# Reading a nanobody interface on a Candidatus Dependentiae nucleotidyltransferase

The target is a nucleotidyltransferase from an unclassified member of Candidatus Dependentiae.

Target sequence: MMKQDLKLVFDQLDHALTRLEEAVLQPKSQSRVEVDGTIQRFEFCIELFWKVLKKKLFDEYGIEVSGPKKVMQQAYASKLINDEKIWLKMLDDRNLTSHTYDEELADEIYHNIKKYVPFLRTELQQILLKNDEK

Starting nanobody, numbered like the target, sequentially along the chain: QVQLVETGGGLVQPGGSLRLSCTASGFTISNRYLTWYRQAPGKQRELVAVIADEDDSTNYTDSVRGRFTISRDNTKNMVYLQMNSLKPEDTAVYYCNVWLVPSWGQGTQVTVSS

Backbone model:
């Protein structure tokens, strides 16, 4: 089931999630570098997740969709992910990160990311488990 | 087969201590990134502590920093979480995790009550 290039992307995604896990545990500082770094790592994780899901939808189901929201909707319908609403909320937060000059918005996204991290780890584990080749 | 088994939970009074263990089988924990998560009743699972894969640097969620210590023993293939000055809000099922393991274990219950 898994192609060589999909395996490579899974390894990159696990590493990206590891870096996000490390970031959410860093103590806050007055410079707010840890907030900005956490948001950047979250953006990268979400981008990798939707690309992995897009590829699995095409490879395993023949489903070709464009854009992250449609990918998440189809991934949920295909039972590749557990909770469509949480994923769509994460995509909304990811889209809002381009406006993080607002510190209150950045703080809200940062706190949401802390709640998303355990969910993202569970989703990656499920995708890996379902990716048995036989 | 790859397994992680969490042990060491129990009932303890506030201010007490517990040491949780996570035994890995089917792979080695040397040079691996290791974590502890916890899940209180009716709550989402939350990340508690990490130990890095290369330099064993550690980090903790704010509510446990200074009270909990993650460590590993590569010769025994075990991960530990030393929990001191326990509070009722630490009551949860605790899970360990390692990079690329595809499932959560059963966890170990910690209950802090007077």
């Amino acid at each position: 089931m898994m192609k060589q290039d999909l395996k490579l992307v899974f390894d990159q995604l696990d590493h990206a999630l590891t870096r996000l896990e490390e970031a959410v545990l860093q103590p806050k500082s007055q410079s707010r570098v840890e907030v900005d770094g956490t948001i950047q790592r979250f953006e990268f994780c979400i981008e990798l997740f939707w690309k992995v899901l897009k590829k699995k939808l095409f490879d395993e189901y023949g489903i070709e969709v464009s854009g992250p929201k449609k990918v998440m909707q189809q991934a949920y319908a295909s039972k590749l992910i557990n909770d469509e609403k949480i994923w769509l909320k994460m995509l909304d937060d990811r889209n809002l990160t381009s406006h993080t000059y607002d510190e209150e918005l950045a703080d809200e996204i940062y706190h949401n990311i802390k709640k998303y991290v355990p969910f993202l780890r569970t989703e990656l584990q499920q995708i890996l488990l379902k990716n048995d080749e036989k | 087969q790859v397994q992680l088994v969490e042990t060491g939970g129990g009932l303890v009074q506030p201010g007490g201590s517990l040491r949780l263990s996570c035994t890995a089988s089917g792979f080695t924990i040397s040079n691996r990134y290791l974590t502890w998560y916890r899940q209180a009743p009716g709550k989402q699972r939350e990340l508690v502590a990490v130990i890095a894969d290369e330099d064993d640097s550690t980090n903790y969620t704010d509510s446990v920093r200074g009270r909990f210590t993650i460590s590993r023993d590569n010769t025994k293939n075990m991960v530990y979480l030393q929990m001191n000055s326990l509070k009722p809000e630490d009551t949860a099922v605790y899970y360990c995790n390692v990079w690329l393991v595809p499932s959560w274990g059963q966890g170990t219950q910690v209950t802090v009550s007077s």

Every structure and every binding effect described here is a computed estimate, and only experiments could confirm them.

## Ser103 and Tyr33: a CDR3 serine and a CDR1 tyrosine

The first trial made the change p.Ser103Leu in CDR3, and it is predicted to be strongly damaging. In the starting design, the binder's Ser103 made only slight contact with the target's Gln125. With leucine there, the modelling gave no reliable placement of the nanobody, so there are no new contacts to compare. A likely reason is that leucine is larger and greasier than serine, a poor match for a polar glutamine. The starting design remained the running best.

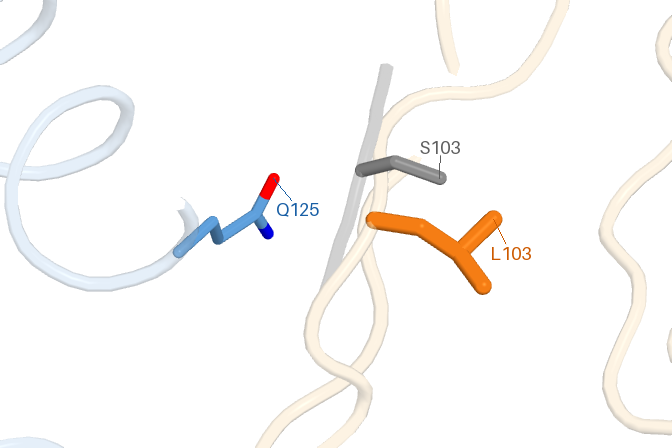
Close-up of p.Ser103Leu beside the target's Gln125, with the old side chain in gray, the new one in orange and the target residue in blue. These views use one predicted model apiece and draw its polar contacts as dashes; the text counts only contacts that most of the models share.

Trial 2 moved to CDR1 with p.Tyr33Leu. This change is expected to reduce affinity severely, and it was not kept. The binder's Tyr33 lay against Thr18, Glu21 and Glu22 of the target and hydrogen-bonded to Glu21. The leucine variant had no dependable predicted position on the target. Leucine has no polar group with which to replace that hydrogen bond, which probably accounts for at least part of the loss.

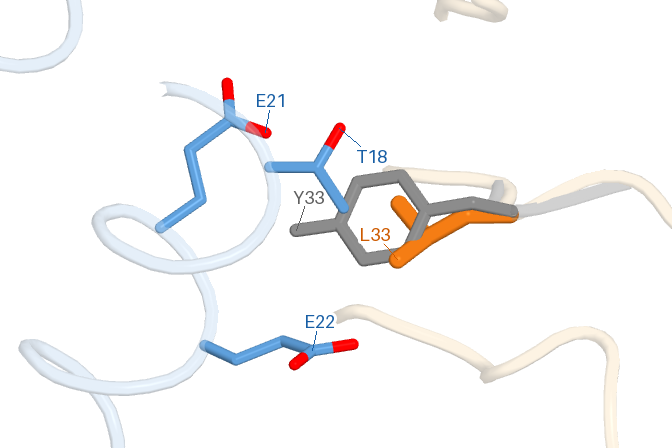
Close-up of p.Tyr33Leu, laid onto the earlier design's pose, with the target's Thr18, Glu21 and Glu22.

## Trp99 and Pro102 in CDR3

Trial 3 paired p.Trp99Leu + p.Ser103Asn, and the double variant is predicted to bind far worse than the running best. Before the changes, the binder's Trp99 hydrogen-bonded to the target's Asp14 and rested against both Asp14 and His15, while Ser103 was only marginally involved. Afterward, neither residue could be placed with confidence. Leucine cannot hydrogen-bond to an aspartate through its side chain, so the Trp99 change may well have hurt, but the trial cannot separate it from the change at 103. The starting design stayed in place.

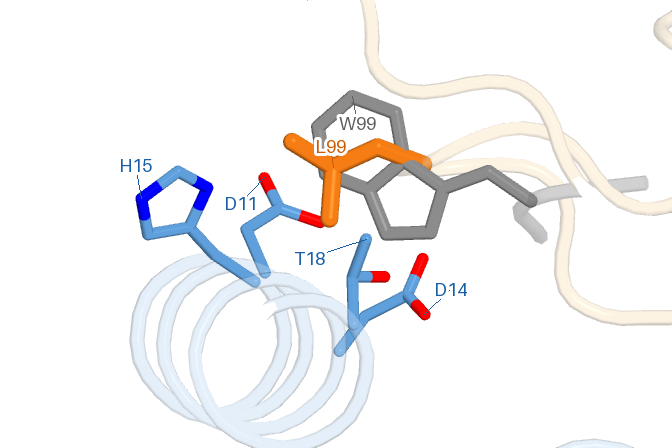
Close-up of p.Trp99Leu with the target's Asp11, Asp14, His15 and Thr18.

In trial 4, the change was p.Pro102Trp, another that is predicted to be highly damaging. The binder's Pro102 sat against Leu128, a greasy residue on a target helix. Tryptophan is also hydrophobic, yet the predicted complex no longer held together well enough to read its contacts. Size is the plainest suspect, since tryptophan is much bulkier than proline. The running best did not change.

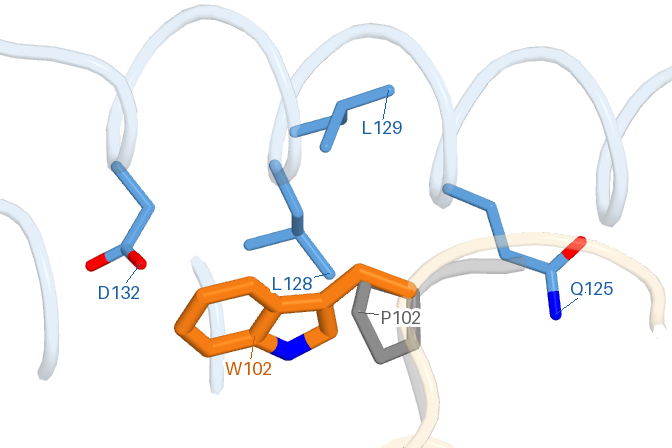
Close-up of p.Pro102Trp with the target's Gln125, Leu128, Leu129 and Asp132.

## Thr35 in CDR1

Trial 5 tested p.Thr35Ser, a change that removes a single methyl group. It is expected to enhance affinity, and it became the new running best. The binder's Thr35 had only grazed the target's Glu21, and Ser35 made no lasting contact at all. Elsewhere, the binder's Leu100 picked up contact with Leu128. That gain is consistent with the better result, but the contacts do not show how a change at position 35 would bring it about.

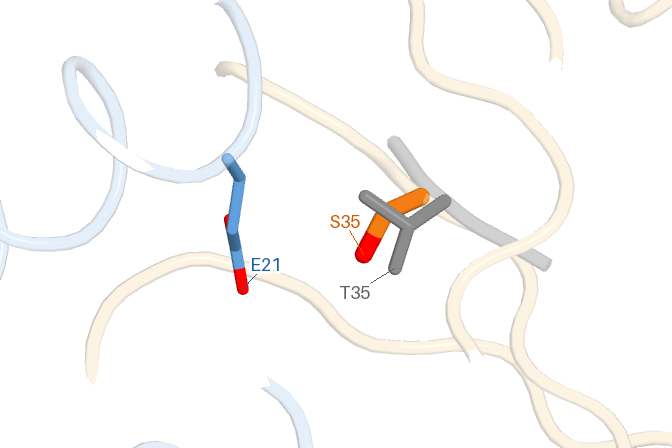
Close-up of p.Thr35Ser with the target's Glu21.

## Leu100 and its CDR3 neighbors

Trial 6, built on the Ser35 design, combined p.Leu100Phe + p.Ser103Ala. The pair is predicted to be strongly damaging and was dropped. The binder's Leu100 had been nestled against Phe10, Asp14 and Leu128 of the target, with its backbone hydrogen-bonded to Asp14. No trustworthy arrangement emerged for the double variant. Phenylalanine may be too large for a space that leucine fills, though the alanine at 103 could also have contributed.

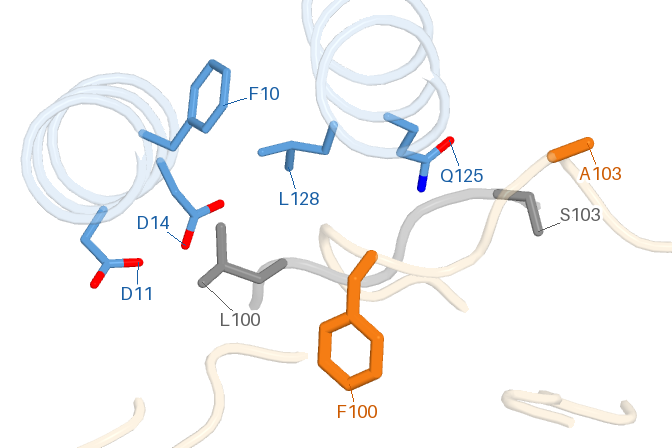
Close-up of p.Leu100Phe + p.Ser103Ala with the target's Phe10, Asp11, Asp14, Gln125 and Leu128.

Trial 7 returned to position 102 with p.Pro102Tyr, which is predicted to bind worse than the running best, though not drastically so. Locally, the tyrosine looked well engaged: it settled against the target's Leu128 and Asp132, where proline had made only light contacts. Trp99 also gained contact with His15. The costs appeared in other binder residues. Gln44 lost its hydrogen bond to the backbone of Lys115, Asn97 lost contact with Arg121, and Trp99 lost contact with Asp11. Perhaps the larger side chain won its own contacts at its neighbors' expense. Proline was retained.

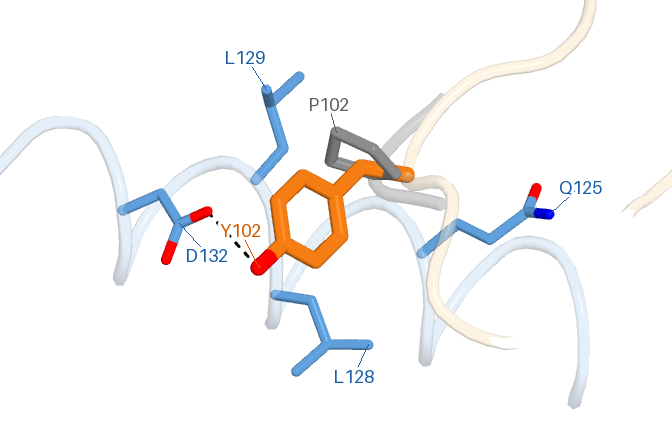
Close-up of p.Pro102Tyr with the target's Gln125, Leu128, Leu129 and Asp132.

In trial 8, p.Leu100Val shortened the side chain slightly, and the predicted effect was a large loss of binding. Val100 kept no steady contact with the target, giving up Phe10, Asp14 and Leu128 along with the backbone hydrogen bond to Asp14. Two hydrogen bonds to the target's Gln125 also vanished, one from the binder's Asn97 and one from the backbone of Trp104. Valine is probably too short to fill leucine's place. Leu100 stayed.

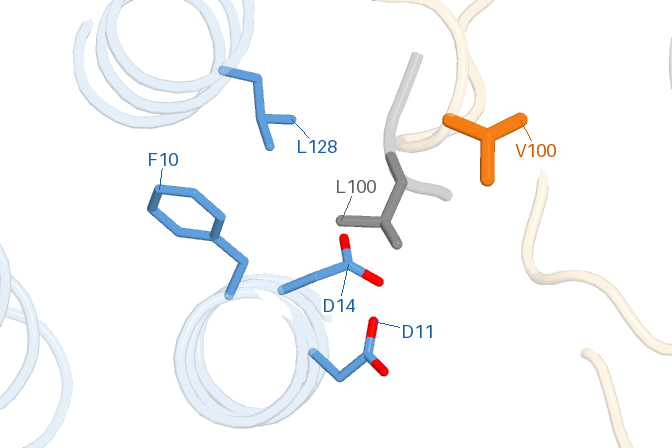
Close-up of p.Leu100Val with the target's Phe10, Asp11, Asp14 and Leu128.

Trial 9 made p.Leu100Ile, swapping leucine for its own isomer. Even this is expected to reduce affinity greatly, and the running best stood. The variant had no clear predicted binding position, so its contacts cannot be examined. Because the two side chains are equally large and equally greasy, the difference in their branching is the likeliest cause, which would mean that shape matters here as well as hydrophobicity.

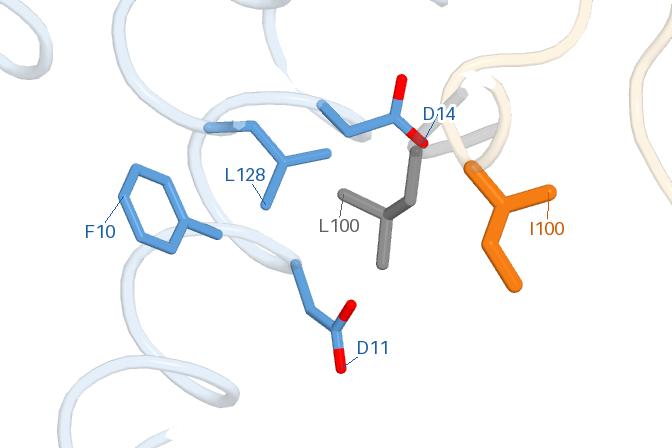
Close-up of p.Leu100Ile with the target's Phe10, Asp11, Asp14 and Leu128.

Trial 10 joined a CDR2 change to a CDR3 one, p.Asn59Asp + p.Pro102Val. Together they are predicted to be severely damaging, and neither was carried forward. The binder's Asn59 had rested against the target's Leu25, and Pro102 had made light contacts around Leu128. The double variant could not be positioned reliably. Aspartate would bring a negative charge next to a greasy leucine, a plausible problem, but nothing here shows which change did the harm.

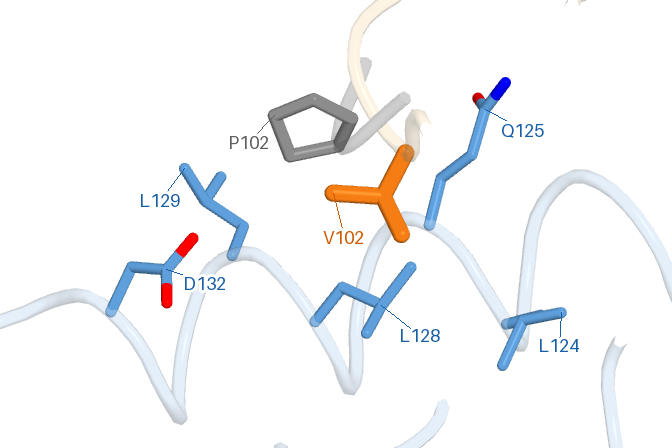
Close-up of p.Pro102Val, laid onto the earlier design's pose, with the target's Leu124, Gln125, Leu128, Leu129 and Asp132.

Trial 11 stripped the side chain away altogether with p.Leu100Gly, and it is predicted to bind far worse. The result is informative because the backbone hydrogen bond to the target's Asp14 survived. What disappeared was the side chain's contact with Phe10, Asp14 and Leu128. The binder's Asn97 also lost its contact with Arg121 and its hydrogen bond to Gln125, and the backbone of Trp104 lost its own bond to Gln125. The backbone bond alone is apparently not enough without leucine's greasy bulk. The running best was unchanged.

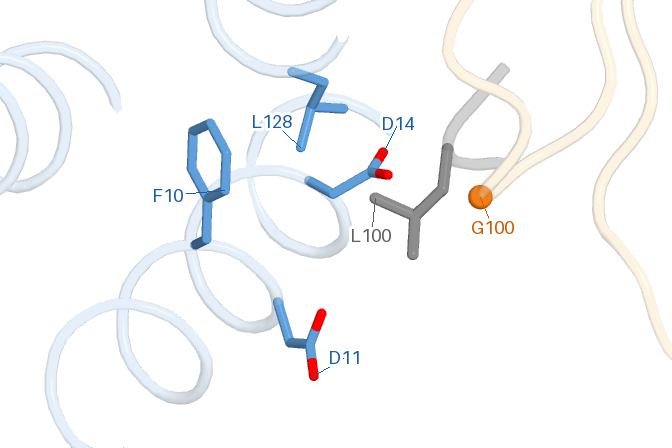
Close-up of p.Leu100Gly with the target's Phe10, Asp11, Asp14 and Leu128.

The change in trial 12 was p.Leu100Tyr, which is expected to reduce affinity, though less sharply than glycine did. Tyr100 held no steady contact with the target. Pro102 gained contact with Leu129, but Gln44 lost its hydrogen bond to the backbone of Lys115, Asn97 its hydrogen bond to Gln125, and Trp99 its contact with Asp11. Tyrosine is probably too big, and too polar at its end, for the place leucine occupied. Leucine was kept once more.

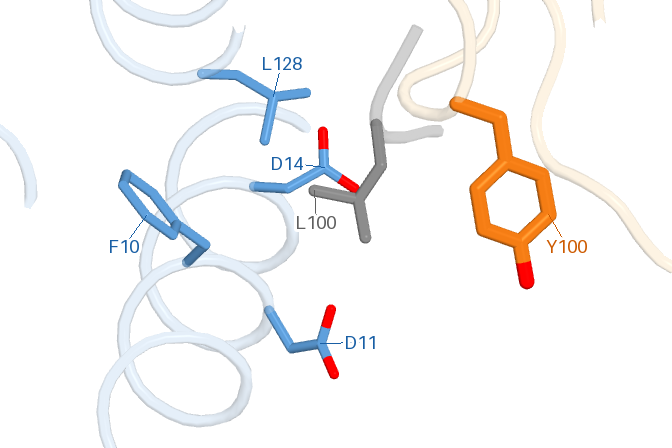
Close-up of p.Leu100Tyr with the target's Phe10, Asp11, Asp14 and Leu128.

Trial 13 tried p.Asn97Tyr, predicted to be strongly damaging despite a busy set of contacts. The binder's Asn97 had touched Arg121 and hydrogen-bonded to Gln125. Tyr97 hydrogen-bonded to Asp14 and Arg121 and lay against Arg121 and Gln125, while the backbone of Val101 gained a hydrogen bond to Gln125. Against that, the asparagine's bond to Gln125 and the one from Trp104's backbone were lost. The contacts do not explain so large a drop, although tyrosine's extra bulk may strain the loop. Asn97 remained.

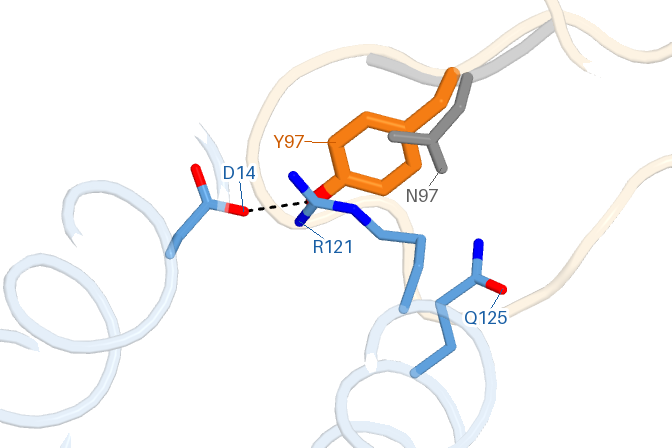
Close-up of p.Asn97Tyr with the target's Asp14, Arg121 and Gln125.

Trial 14 revisited position 99 with p.Trp99Arg. This change is predicted to be advantageous, and it joined Ser35 in a new running best. The binder's Trp99 had been lying against the target's Asp11 and Asp14. Arg99 formed salt bridges with both, hydrogen-bonded to the backbone of Asp11, and made contact with Asp14, His15 and Thr18. Opposite charges offer a simple explanation: a positive side chain suits a pair of aspartates better than a neutral ring.

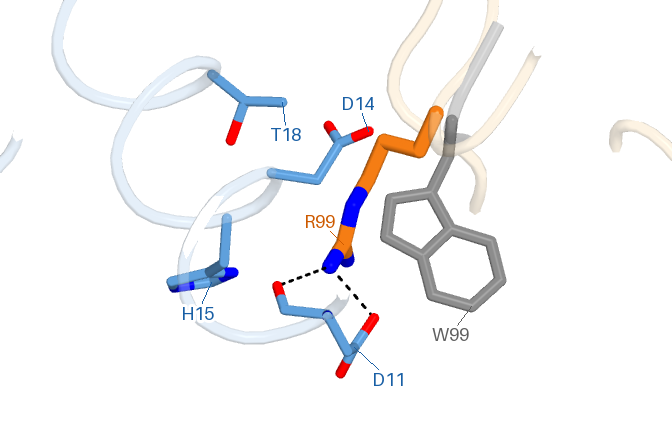
Close-up of p.Trp99Arg with the target's Asp11, Asp14, His15 and Thr18.

## The CDR2 side, near Glu22 and Leu25

Trial 15 made p.Val50Ile, which is predicted to be tolerated, with affinity about level with the running best. The binder's Val50 had rested against the target's Leu25, and the slightly larger isoleucine reached Glu22 as well. Meanwhile, Arg99 lost its salt bridge with Asp11. The small gain and the loss may roughly cancel. With no predicted advantage, the change was not carried forward.

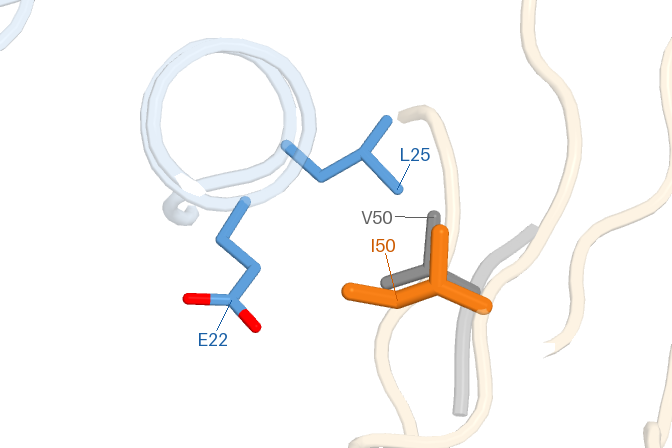
Close-up of p.Val50Ile with the target's Glu22 and Leu25.

Trial 16 combined p.Ala52Ser + p.Glu54Gly, and the pair is predicted to bind better than the running best, so both changes were adopted. Ala52 had scarcely met the target's Glu22, whereas Ser52 hydrogen-bonded to it. Glu54 had formed a salt bridge with the target's Arg19, which Gly54 gave up. Pro102 also gained contact with Leu129. The new hydrogen bond may outweigh the lost salt bridge, but the two changes were never tested apart.

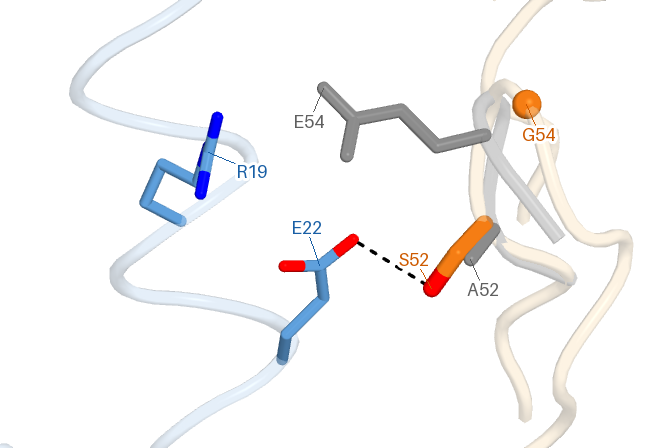
Close-up of p.Ala52Ser + p.Glu54Gly with the target's Arg19 and Glu22.

This last variant is the overall best. It carries p.Thr35Ser + p.Ala52Ser + p.Glu54Gly + p.Trp99Arg and is predicted to bind far better than the starting design.

Final design: QVQLVETGGGLVQPGGSLRLSCTASGFTISNRYLSWYRQAPGKQRELVAVISDGDDSTNYTDSVRGRFTISRDNTKNMVYLQMNSLKPEDTAVYYCNVRLVPSWGQGTQVTVSS

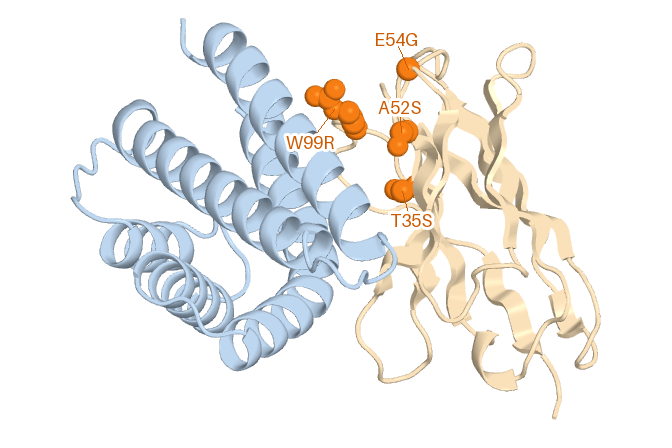
The whole final complex, with the target in pale blue, the binder in pale orange and the side chains that differ from the start as orange spheres.

## What this target wants from a binder

The predictions favor a binder that answers the target's acidic helix residues with positive or hydrogen-bonding side chains. Position 99 is the clearest case, where arginine pairs with Asp11 and Asp14. Tyrosine at 33 serves Glu21, and leucine there was costly. Serine at 52 may help through Glu22, though it was tested only alongside glycine at 54.

Position 100 wants leucine, set among Phe10, Asp14 and Leu128. Valine, isoleucine, glycine and tyrosine were each predicted to be worse on their own, as was phenylalanine in a pair.

Nearby, the predictions favor restraint in size. Proline at 102 outperformed tryptophan and tyrosine, and asparagine at 97 outperformed tyrosine even though the tyrosine made more hydrogen bonds. Serine at 103 is best not replaced by leucine, while asparagine and alanine there remain unresolved because they were tried only in pairs. At 50, valine and isoleucine look interchangeable against Leu25. Serine is favored at 35, for reasons the contacts leave open.

Tyr37, Arg65 and Trp104 also hold predicted contacts in the final design, but no trial changed them, so their importance is untested.